# Side-chain choices in a minibinder for lipoate-protein ligase A

The target is lipoate-protein ligase A from Candidatus Kryptonia.

Target sequence: MISRKWLFLNTGFRDGEFNMNFDRGLAHLFGKGKIRPVLRVYGWKPYAISIGYNQDESVFDIEKIKKAGFDFVRRPTGGRAILHSEELTYSIVVDGAGKTVLEVYNLLSRGIAKGLSLLGAKFELEESQPNFSKIYKQFSSIPCFATSAKYEIHFAGRKVVGSAQRRYGDVVLQHGSILIGEFHKKLPEFLKVESQDLIEKMKLEIERKTICLNEILGRNVSFEEVAESLKRGFEVEFGISFEEISETKLLEMIL

Starting binder sequence: MYTAIEIFFMLGFFLDSEDPRIQEALRQFFEFFERWARERGIDPEEFTNDDYRSAASDFVEAQR

Backbone model:
């Protein structure tokens, strides 16, 4: 996990297909021993809805997504749909040998939280288990949705970073969205949900459970300052240094 | 009355809801789901998103 030197890469704002292919490509190159561990940061232009590897795409209103000018893509990682918008997306490729999925997840969360703290606010690593209603608990056939004890980055009880991980043997790809603005809360508008009342309730639920950096810091936070804070956070937390690498060089290796 | 897709998304968004209409809808669904799963011999520890999708569809159809 902790090598002395990682690669850092900012690929700017790209479409959903580019972003997902680039993450897949980095994982592939790392698995072949062609590159060192990577921290990549990027944004989405246009905005995009990504779905997890195993999610059913038929529950999304694809025509509405296209009409809004957004991309619709499938991630190599699991997890739930997200509307990528006013955010910085990070992606990390590292060696996970000898560690569980959760151990790597929680380790990387420490680096991200350290980086975000350098922006001038205190973030907490909190367990992400759901708080079930008592009526839900009455039913014996309800599976235990004990989410594994993974620690998510919160501010005042609201989630700031949504992350997903995929393993290819010992290779770990983890990527996630660090919320800068609040446009992500519009995701329910793009589900095949007929009830407008239910759509509005879903949007309120996202608003209650998440928070963005602009709200936390009370100002417009730039993509670039979040990128630099992450880079610095990993340097401080793990004692690593970053080597900048050109996107063009990596693309030639991926293609 | 909620559609099958709406029931499915309510499972993702509102398991901890205090809204009485949502609580009642989920109560009725889980009561149905217990019978649905038993009839199919499905292990509660092995439910998938597809199982919930199918159950939600059958639940809505059964109310028509």
């Amino acid at each position: 996990m902790i090598s002395r030197k990682w690669l850092f890469l900012n690929t700017g704002f790209r479409d959903g297909e580019f972003n997902m292919n680039f993450d897949r490509g980095l994982a592939h190159l790392f698995g072949k021993g062609k590159i060192r561990p990577v921290l990549r940061v990027y944004g989405w232009k246009p905005y995009a809805i990504s779905i997890g590897y195993n999610q059913d795409e038929s529950v999304f209103d694809i025509e509405k997504i296209k009409k809004a000018g957004f991309d619709f893509v499938r991630r190599p990682t699991g997890g739930r749909a997200i509307l990528h918008s006013e955010e910085l997306t990070y992606s990390i490729v590292v060696d996970g040998a000898g560690k569980t999925v959760l151990e790597v997840y929680n380790l990387l969360s420490r680096g991200i939280a350290k980086g975000l703290s350098l922006l001038g606010a205190k973030f907490e690593l909190e367990e992400s288990q759901p708080n079930f209603s008592k009526i839900y608990k009455q039913f014996s056939s309800i599976p235990c949705f004990a989410t594994s004890a993974k620690y998510e980055i919160h501010f005042a009880g609201r989630k700031v970073v949504g992350s997903a991980q995929r393993r290819y043997g010992d290779v770990v790809l983890q990527h996630g969205s660090i919320l800068i603005g609040e446009f992500h809360k519009k995701l329910p508008e793009f589900l095949k949900v007929e009830s407008q009342d239910l759509i509005e309730k879903m949007k309120l639920e996202i608003e209650r459970k998440t928070i963005c950096l602009n709200e936390i810091l009370g100002r417009n936070v730039s993509f670039e300052e979040v990128a630099e804070s992450l880079k610095r956070g990993f340097e401080v937390e793990f004692g690593i240094s970053f080597e900048e690498i050109s996107e063009t060089k990596l693309l030639e290796m991926i293609l | 009355m909620y559609t099958a897709i709406e029931i499915f998304f309510m499972l993702g968004f509102f398991l901890d809801s205090e809204d009485p209409r949502i609580q009642e809808a989920l109560r009725q669904f889980f009561e149905f789901f217990e019978r649905w799963a038993r009839e199919r011999g499905i292990d509660p520890e092995e439910f998938t998103n597809d199982d919930y999708r199918s159950a939600a569809s059958d639940f809505v159809e059964a109310q028509r």

All structures and outcomes here are computed from models of the interface, and none is measured.

## The binder's first helix and surrounding contacts

The first candidate carries G12L and F47A, and it scores below the starting design, our baseline. In the baseline, the binder's Gly12 makes a backbone hydrogen bond to target Arg80, and its Phe47 rests on target Pro143. Leucine adds bulk where there was no side chain, while alanine removes a ring. The candidate cannot be placed reliably, so either could be responsible.

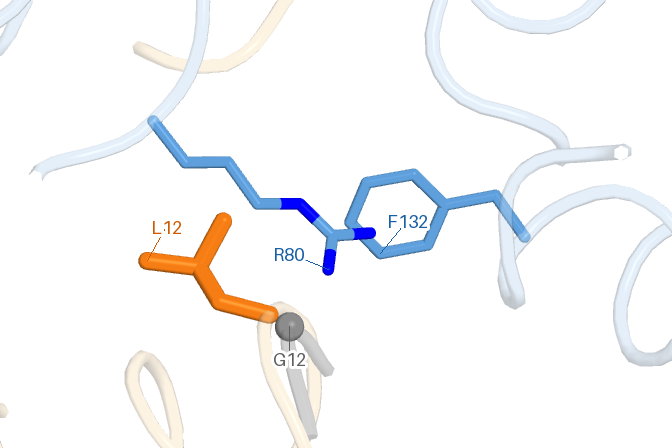
G12L with target Arg80 and Phe132, showing the old side chain in gray, the new one in orange and target residues in blue. Only one of the repeated predictions is pictured each time, with dashes for its possible hydrogen bonds; only those that persist from model to model count as bonds in the text.

Combining F9M, Q23F and F30Q is predicted to be damaging. The binder's Phe9 lies against target Val59, Leu191, Val193 and Met202, its Gln23 against target Ile135, and its Phe30 against target Tyr136, Phe139 and Ile142. The new arrangement is uncertain, but polar glutamine is plausibly a poor partner for that last, largely nonpolar group.

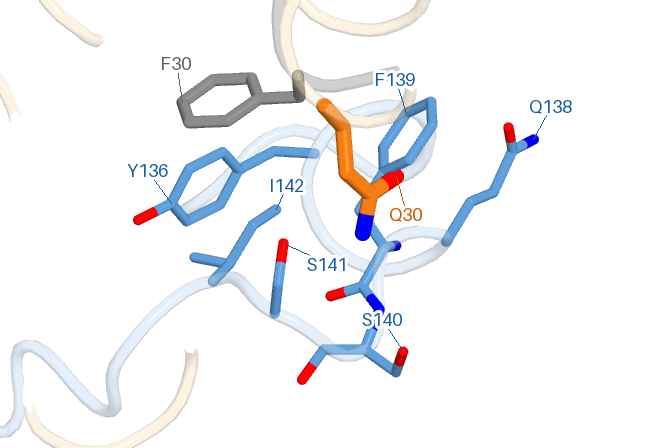
F30Q, laid onto the baseline pose, with target Tyr136, Phe139 and Ile142.

F9I with Y52F is predicted to be neutral. Isoleucine keeps binder position 9 hydrophobic, and phenylalanine retains the ring that binder Tyr52 sets against target Phe145. This conserved chemistry may explain the tolerance, although the new contacts are unresolved. The baseline stays as it is.

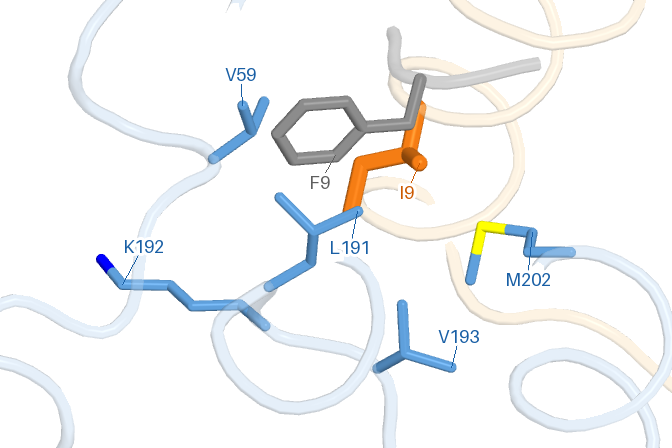
F9I with target Val59, Leu191, Val193 and Met202.

## The binder's second helix and its flanking loops

A candidate with F14I and R27G scores below the baseline. The binder's Phe14 spans target Leu198, Lys201, Met202 and Glu205, while its Arg27 leans on target Ile135 and Phe139. Glycine offers no side chain for packing and tends to destabilize helices. That is a possible cause, with no dependable structure to confirm it.

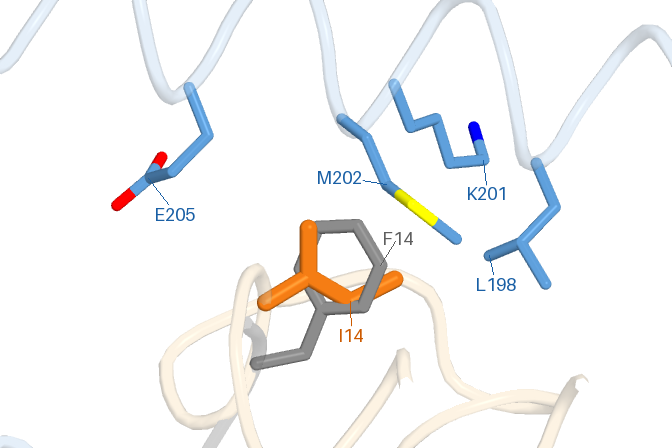
F14I with target Leu198, Lys201, Met202 and Glu205.

Together, F30L, E34R and P44E are predicted to be deleterious. All three binder positions face one target loop, where Ser141 touches the binder's Pro44 and hydrogen-bonds to its Glu34. Shrinking an aromatic residue, reversing a charge and replacing a rigid proline could each disturb this fit, but the model leaves the new geometry open.

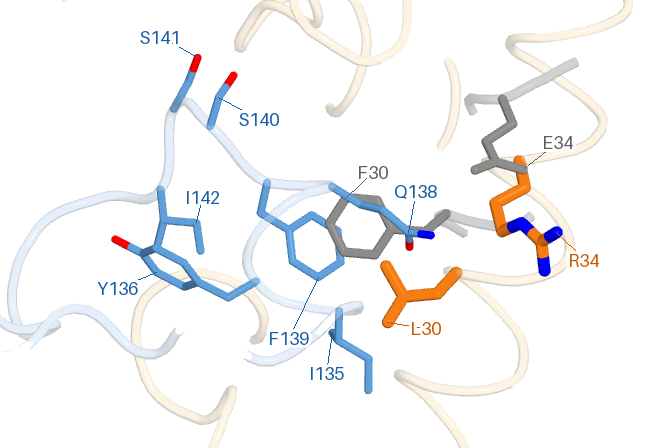
F30L and E34R with target Tyr136, Phe139, Ser141 and Ile142.

The pair D16N and Y52W is predicted to be damaging. Binder Asp16 sits near the like-charged target Glu205 but also forms a salt bridge with target Lys209, so neutral asparagine would give up an attraction along with a repulsion. Tryptophan would need more room beside target Phe145. Neither effect can be checked, because the binder's placement is unclear.

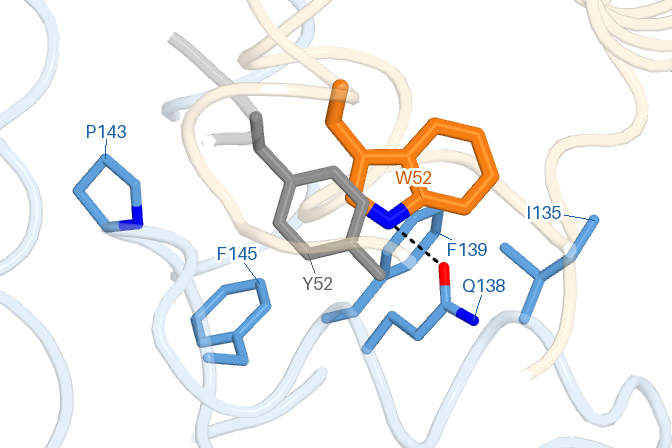
Y52W with target Phe139, Pro143 and Phe145.

With F9I, L15P and E34R, the design scores below the baseline. Binder Leu15 contacts target Phe132 and Phe145, and its backbone hydrogen-bonds to target Ser133. Proline lacks an amide hydrogen and restricts the backbone, so it may upset this arrangement. Without a trustworthy pose, the other two mutations remain suspects as well.

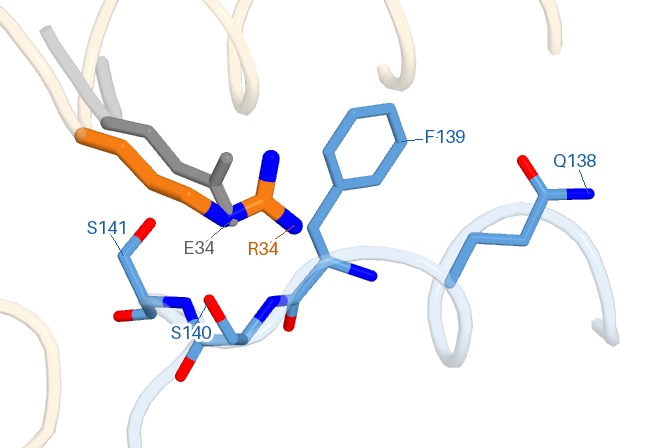
E34R, superimposed on the baseline pose, with target Gln138, Phe139, Ser140 and Ser141.

## The hydrophobic face of the binder's first helix

F13Y plus Q23L is predicted to be deleterious. Binder Phe13 nestles against target Met202 and Ile206, nonpolar neighbours that would offer little to a tyrosine hydroxyl. Leucine seems chemically reasonable beside target Ile135, but its effect is not isolated and the resulting contacts are uncertain.

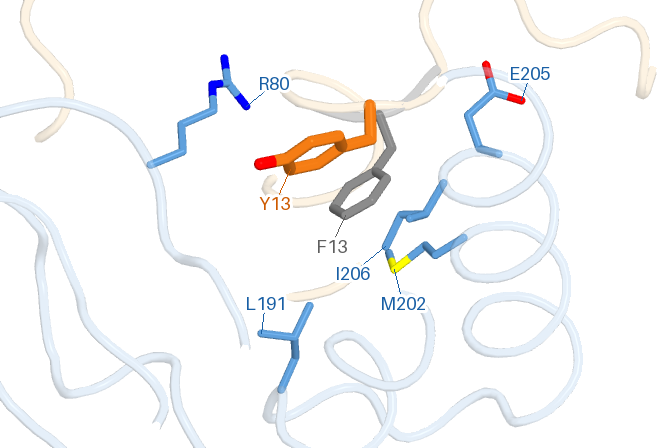
F13Y, laid onto the baseline pose, with target Arg80, Met202 and Ile206.

The candidate bearing F13I and F30L scores below the baseline. Both binder positions stay hydrophobic but lose their rings, one facing target Met202 and the other target Tyr136 and Phe139. Smaller side chains may fill these spaces less well, though no reliable model shows where they settle.

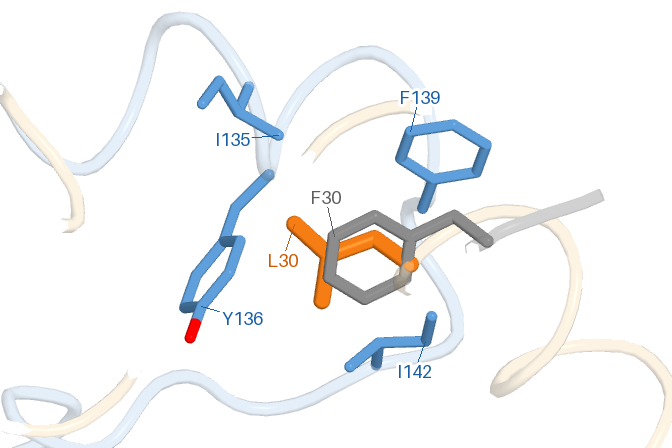
F30L with target Ile135, Tyr136, Phe139 and Ile142.

Introducing F13L, E31M and E34N is predicted to be damaging. In the baseline, binder Glu31 touches target Phe139, a contact methionine could in principle keep. Leucine trims binder position 13, however, and asparagine may be too short to reach target Ser141. These remain inferences from the baseline, since the candidate's own pose is doubtful.

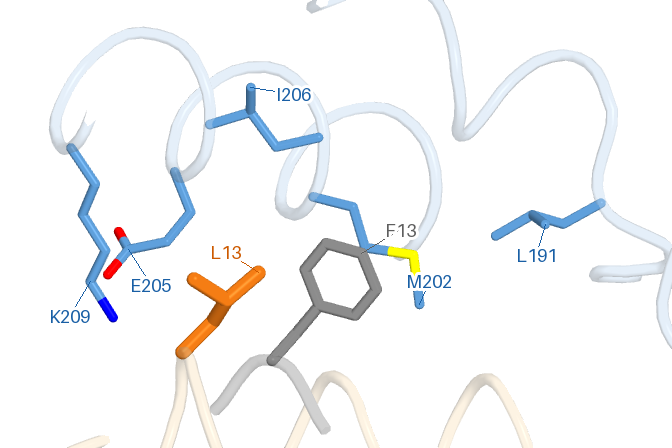
F13L with target Leu191, Met202 and Ile206.

E6A, F13Y and Q23F together score below the baseline. Binder Glu6 lies against target Val193 and Leu198 and hydrogen-bonds to the backbone of target Glu194 and Ser195. An alanine side chain cannot make those bonds. Their loss may matter, but the complex is poorly defined and the two aromatic mutations could contribute.

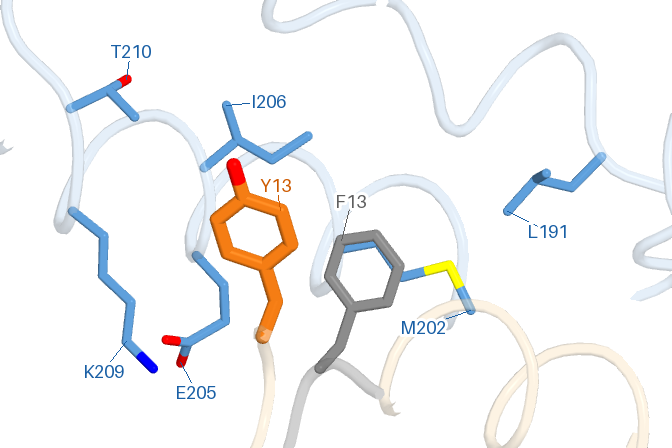
F13Y with target Met202, Glu205, Ile206 and Lys209.

Pairing F9Y with P44K is predicted to be deleterious. Tyrosine brings a hydroxyl toward the greasy patch around target Val59 and Leu191, and lysine puts a flexible, charged residue where proline met target Ser141. Either could be costly, and the prediction locates neither with confidence.

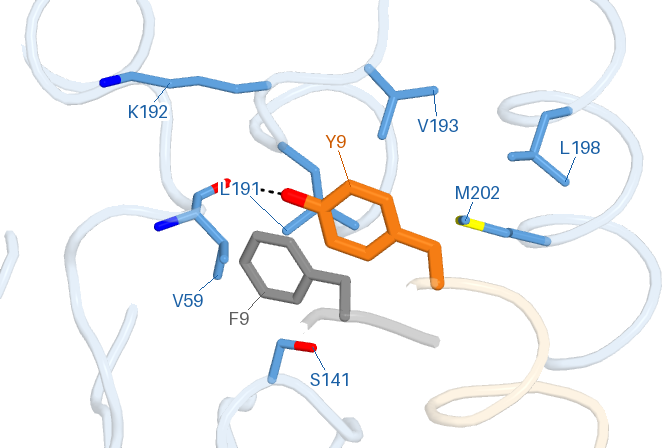
F9Y with target Val59, Leu191, Val193 and Met202.

The combination of F9I, G12L and R21E scores far above the baseline and replaces it. The binder shifts on the target. Its Ile9 keeps contact with target Val59, Leu191 and Met202, exchanging Val193 for Lys192. Its Leu12 gives up glycine's hydrogen bond to target Arg80 and reaches target Val59 and Phe145. Where binder Arg21 had no steady partner, Glu21 forms a salt bridge with target Lys201, despite the nearby negative charge of target Asp197.

Elsewhere, binder Phe8 gains target Asp56 and Val59, binder Phe13 leaves target Met202 and Ile206 for Gln55, and binder Phe14 loses target Leu198. Broader packing around target Val59 and the new charge pair plausibly explain the gain. No single mutation earns the credit: F9I and G12L each appear in earlier candidates that bring no improvement, and R21E is not tested alone.

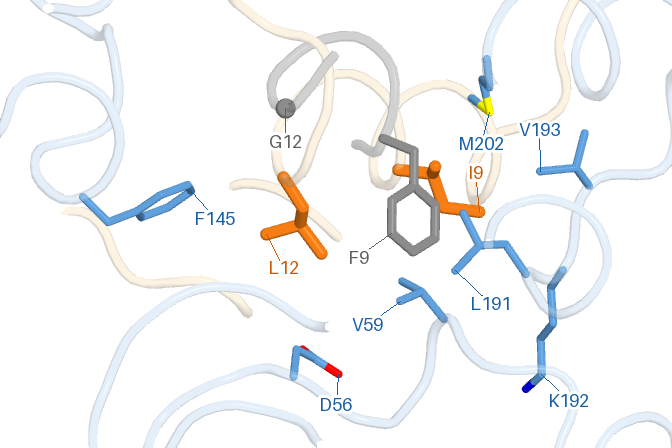
F9I and G12L with target Val59, Phe145, Leu191 and Met202.

## The binder's loops and adjoining helices

On this baseline, F14G, E34R and F47A are predicted to be strongly damaging. Binder position 14 loses its hold on target Met202 and Glu205, and position 47 lets go of target Ser141. Binder Glu34 had contacted target Phe139 and hydrogen-bonded to the backbone of target Ser140, whereas arginine only grazes target Gln138 and Phe139. Thinning three contact sites at once probably accounts for the large drop.

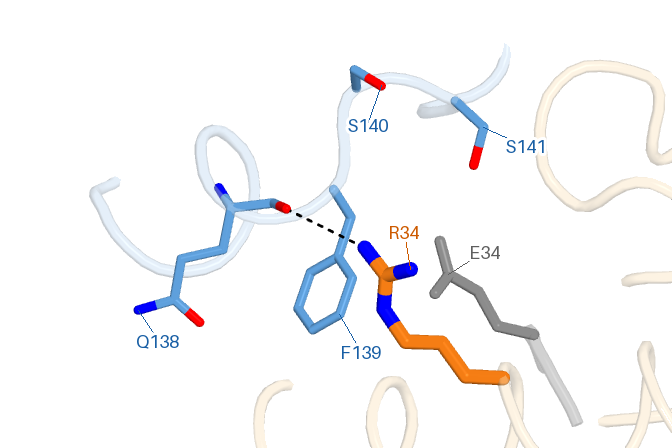
E34R with target Gln138, Phe139, Ser140 and Ser141.

A candidate with I9Y, L12G and Q23R scores far below the baseline. Glycine removes the side chain bridging target Val59 and Phe145, tyrosine adds bulk and polarity near target Leu191, and arginine replaces a glutamine that now touches target Ser133. No clear pose emerges, but disrupted packing along the binder's first helix is a reasonable guess.

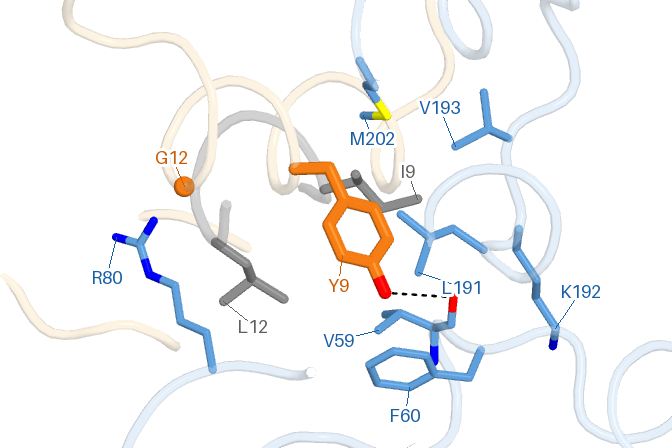
I9Y and L12G with target Val59, Phe60, Leu191 and Met202.

The set F14G, E31A and Y52F is predicted to be highly deleterious. The pose shifts, and the binder's Gly14 and Ala31 make no lasting contacts. Binder Tyr52 had hydrogen-bonded to the backbone of target Ser141 and rested on target Pro143; phenylalanine, lacking the hydroxyl, meets target Phe139 instead. Binder Leu12 also loses target Phe145. Both candidates containing F14G fall sharply, which suggests, without proving, that this position needs a side chain.

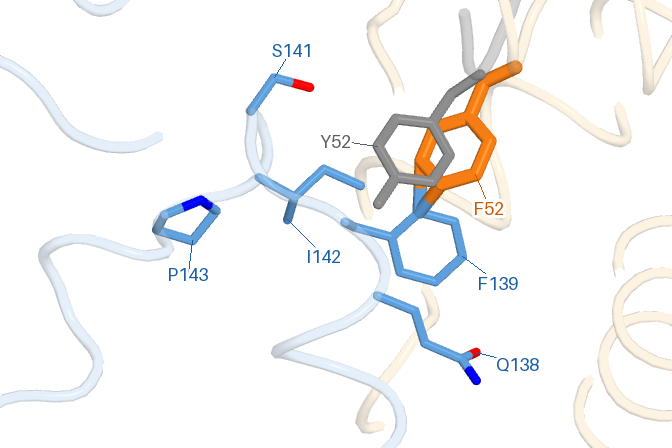
Y52F with target Phe139, Ser141 and Pro143.

F14V with N49Q is predicted to be advantageous, and both mutations are carried forward. Binder Val14 still contacts target Met202 and Glu205, so a ring appears unnecessary here in this pose. Binder Asn49 only brushed target Asn54, Asp56 and Phe145, while the longer glutamine settles against Phe145. Binder Arg27 also gains target Phe139.

This added packing may explain the benefit, though the two mutations are not separated. Binder Phe13 also regains target Met202 and binder Ile22 meets target Lys201, but both changes occur in the F14G candidates too, so they cannot explain the outcome alone.

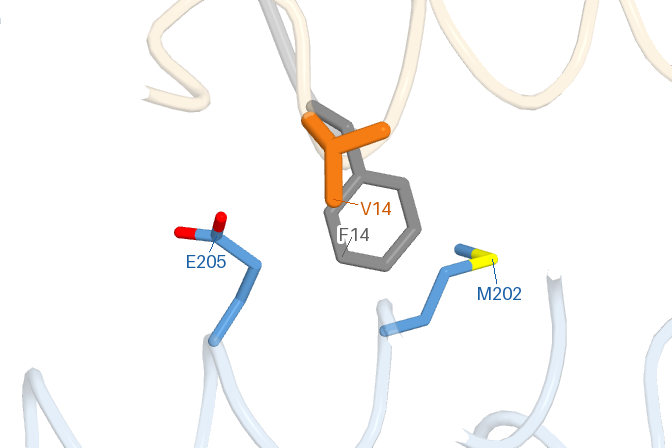
F14V with target Met202 and Glu205.

## The whole interface

The best design overall carries F9I, G12L, F14V, R21E and N49Q. It scores far above the start, and its interface is predicted with confidence.

Final binder sequence: MYTAIEIFIMLLFVLDSEDPEIQEALRQFFEFFERWARERGIDPEEFTQDDYRSAASDFVEAQR

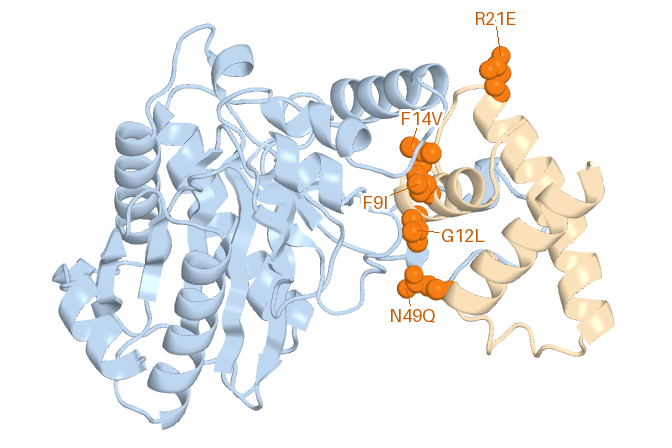
The final complex, with the target pale blue, the binder pale orange and side chains that differ from the start as orange spheres.

The predictions favor a broad hydrophobic face on the binder's first helix. Its Phe8, Ile9, Leu12 and Phe13 gather around target Val59 and together extend to target Phe145, Leu191 and Met202. Aliphatic side chains suit binder positions 9 and 12 in this combination, position 13 keeps its ring, and compact valine suffices at 14. Acidic binder residues supply polar contacts: Glu6 bonds to the target backbone, Asp16 pairs with target Lys209, and Asp19 and Glu21 pair with target Lys201.

Along the target stretch from Tyr136 to Phe145, the favored binder presents aromatic Phe30, Phe47 and Tyr52, packs with Gln49, and hydrogen-bonds to the target backbone through Glu34 and Tyr52.

Because mutations come in groups, the cautions are provisional. The predictions disfavor binders with tyrosine at 9 or 13, proline at 15, a nonaromatic residue at 13 or 30, or arginine at 34, and those that cut contacting side chains back to glycine or alanine.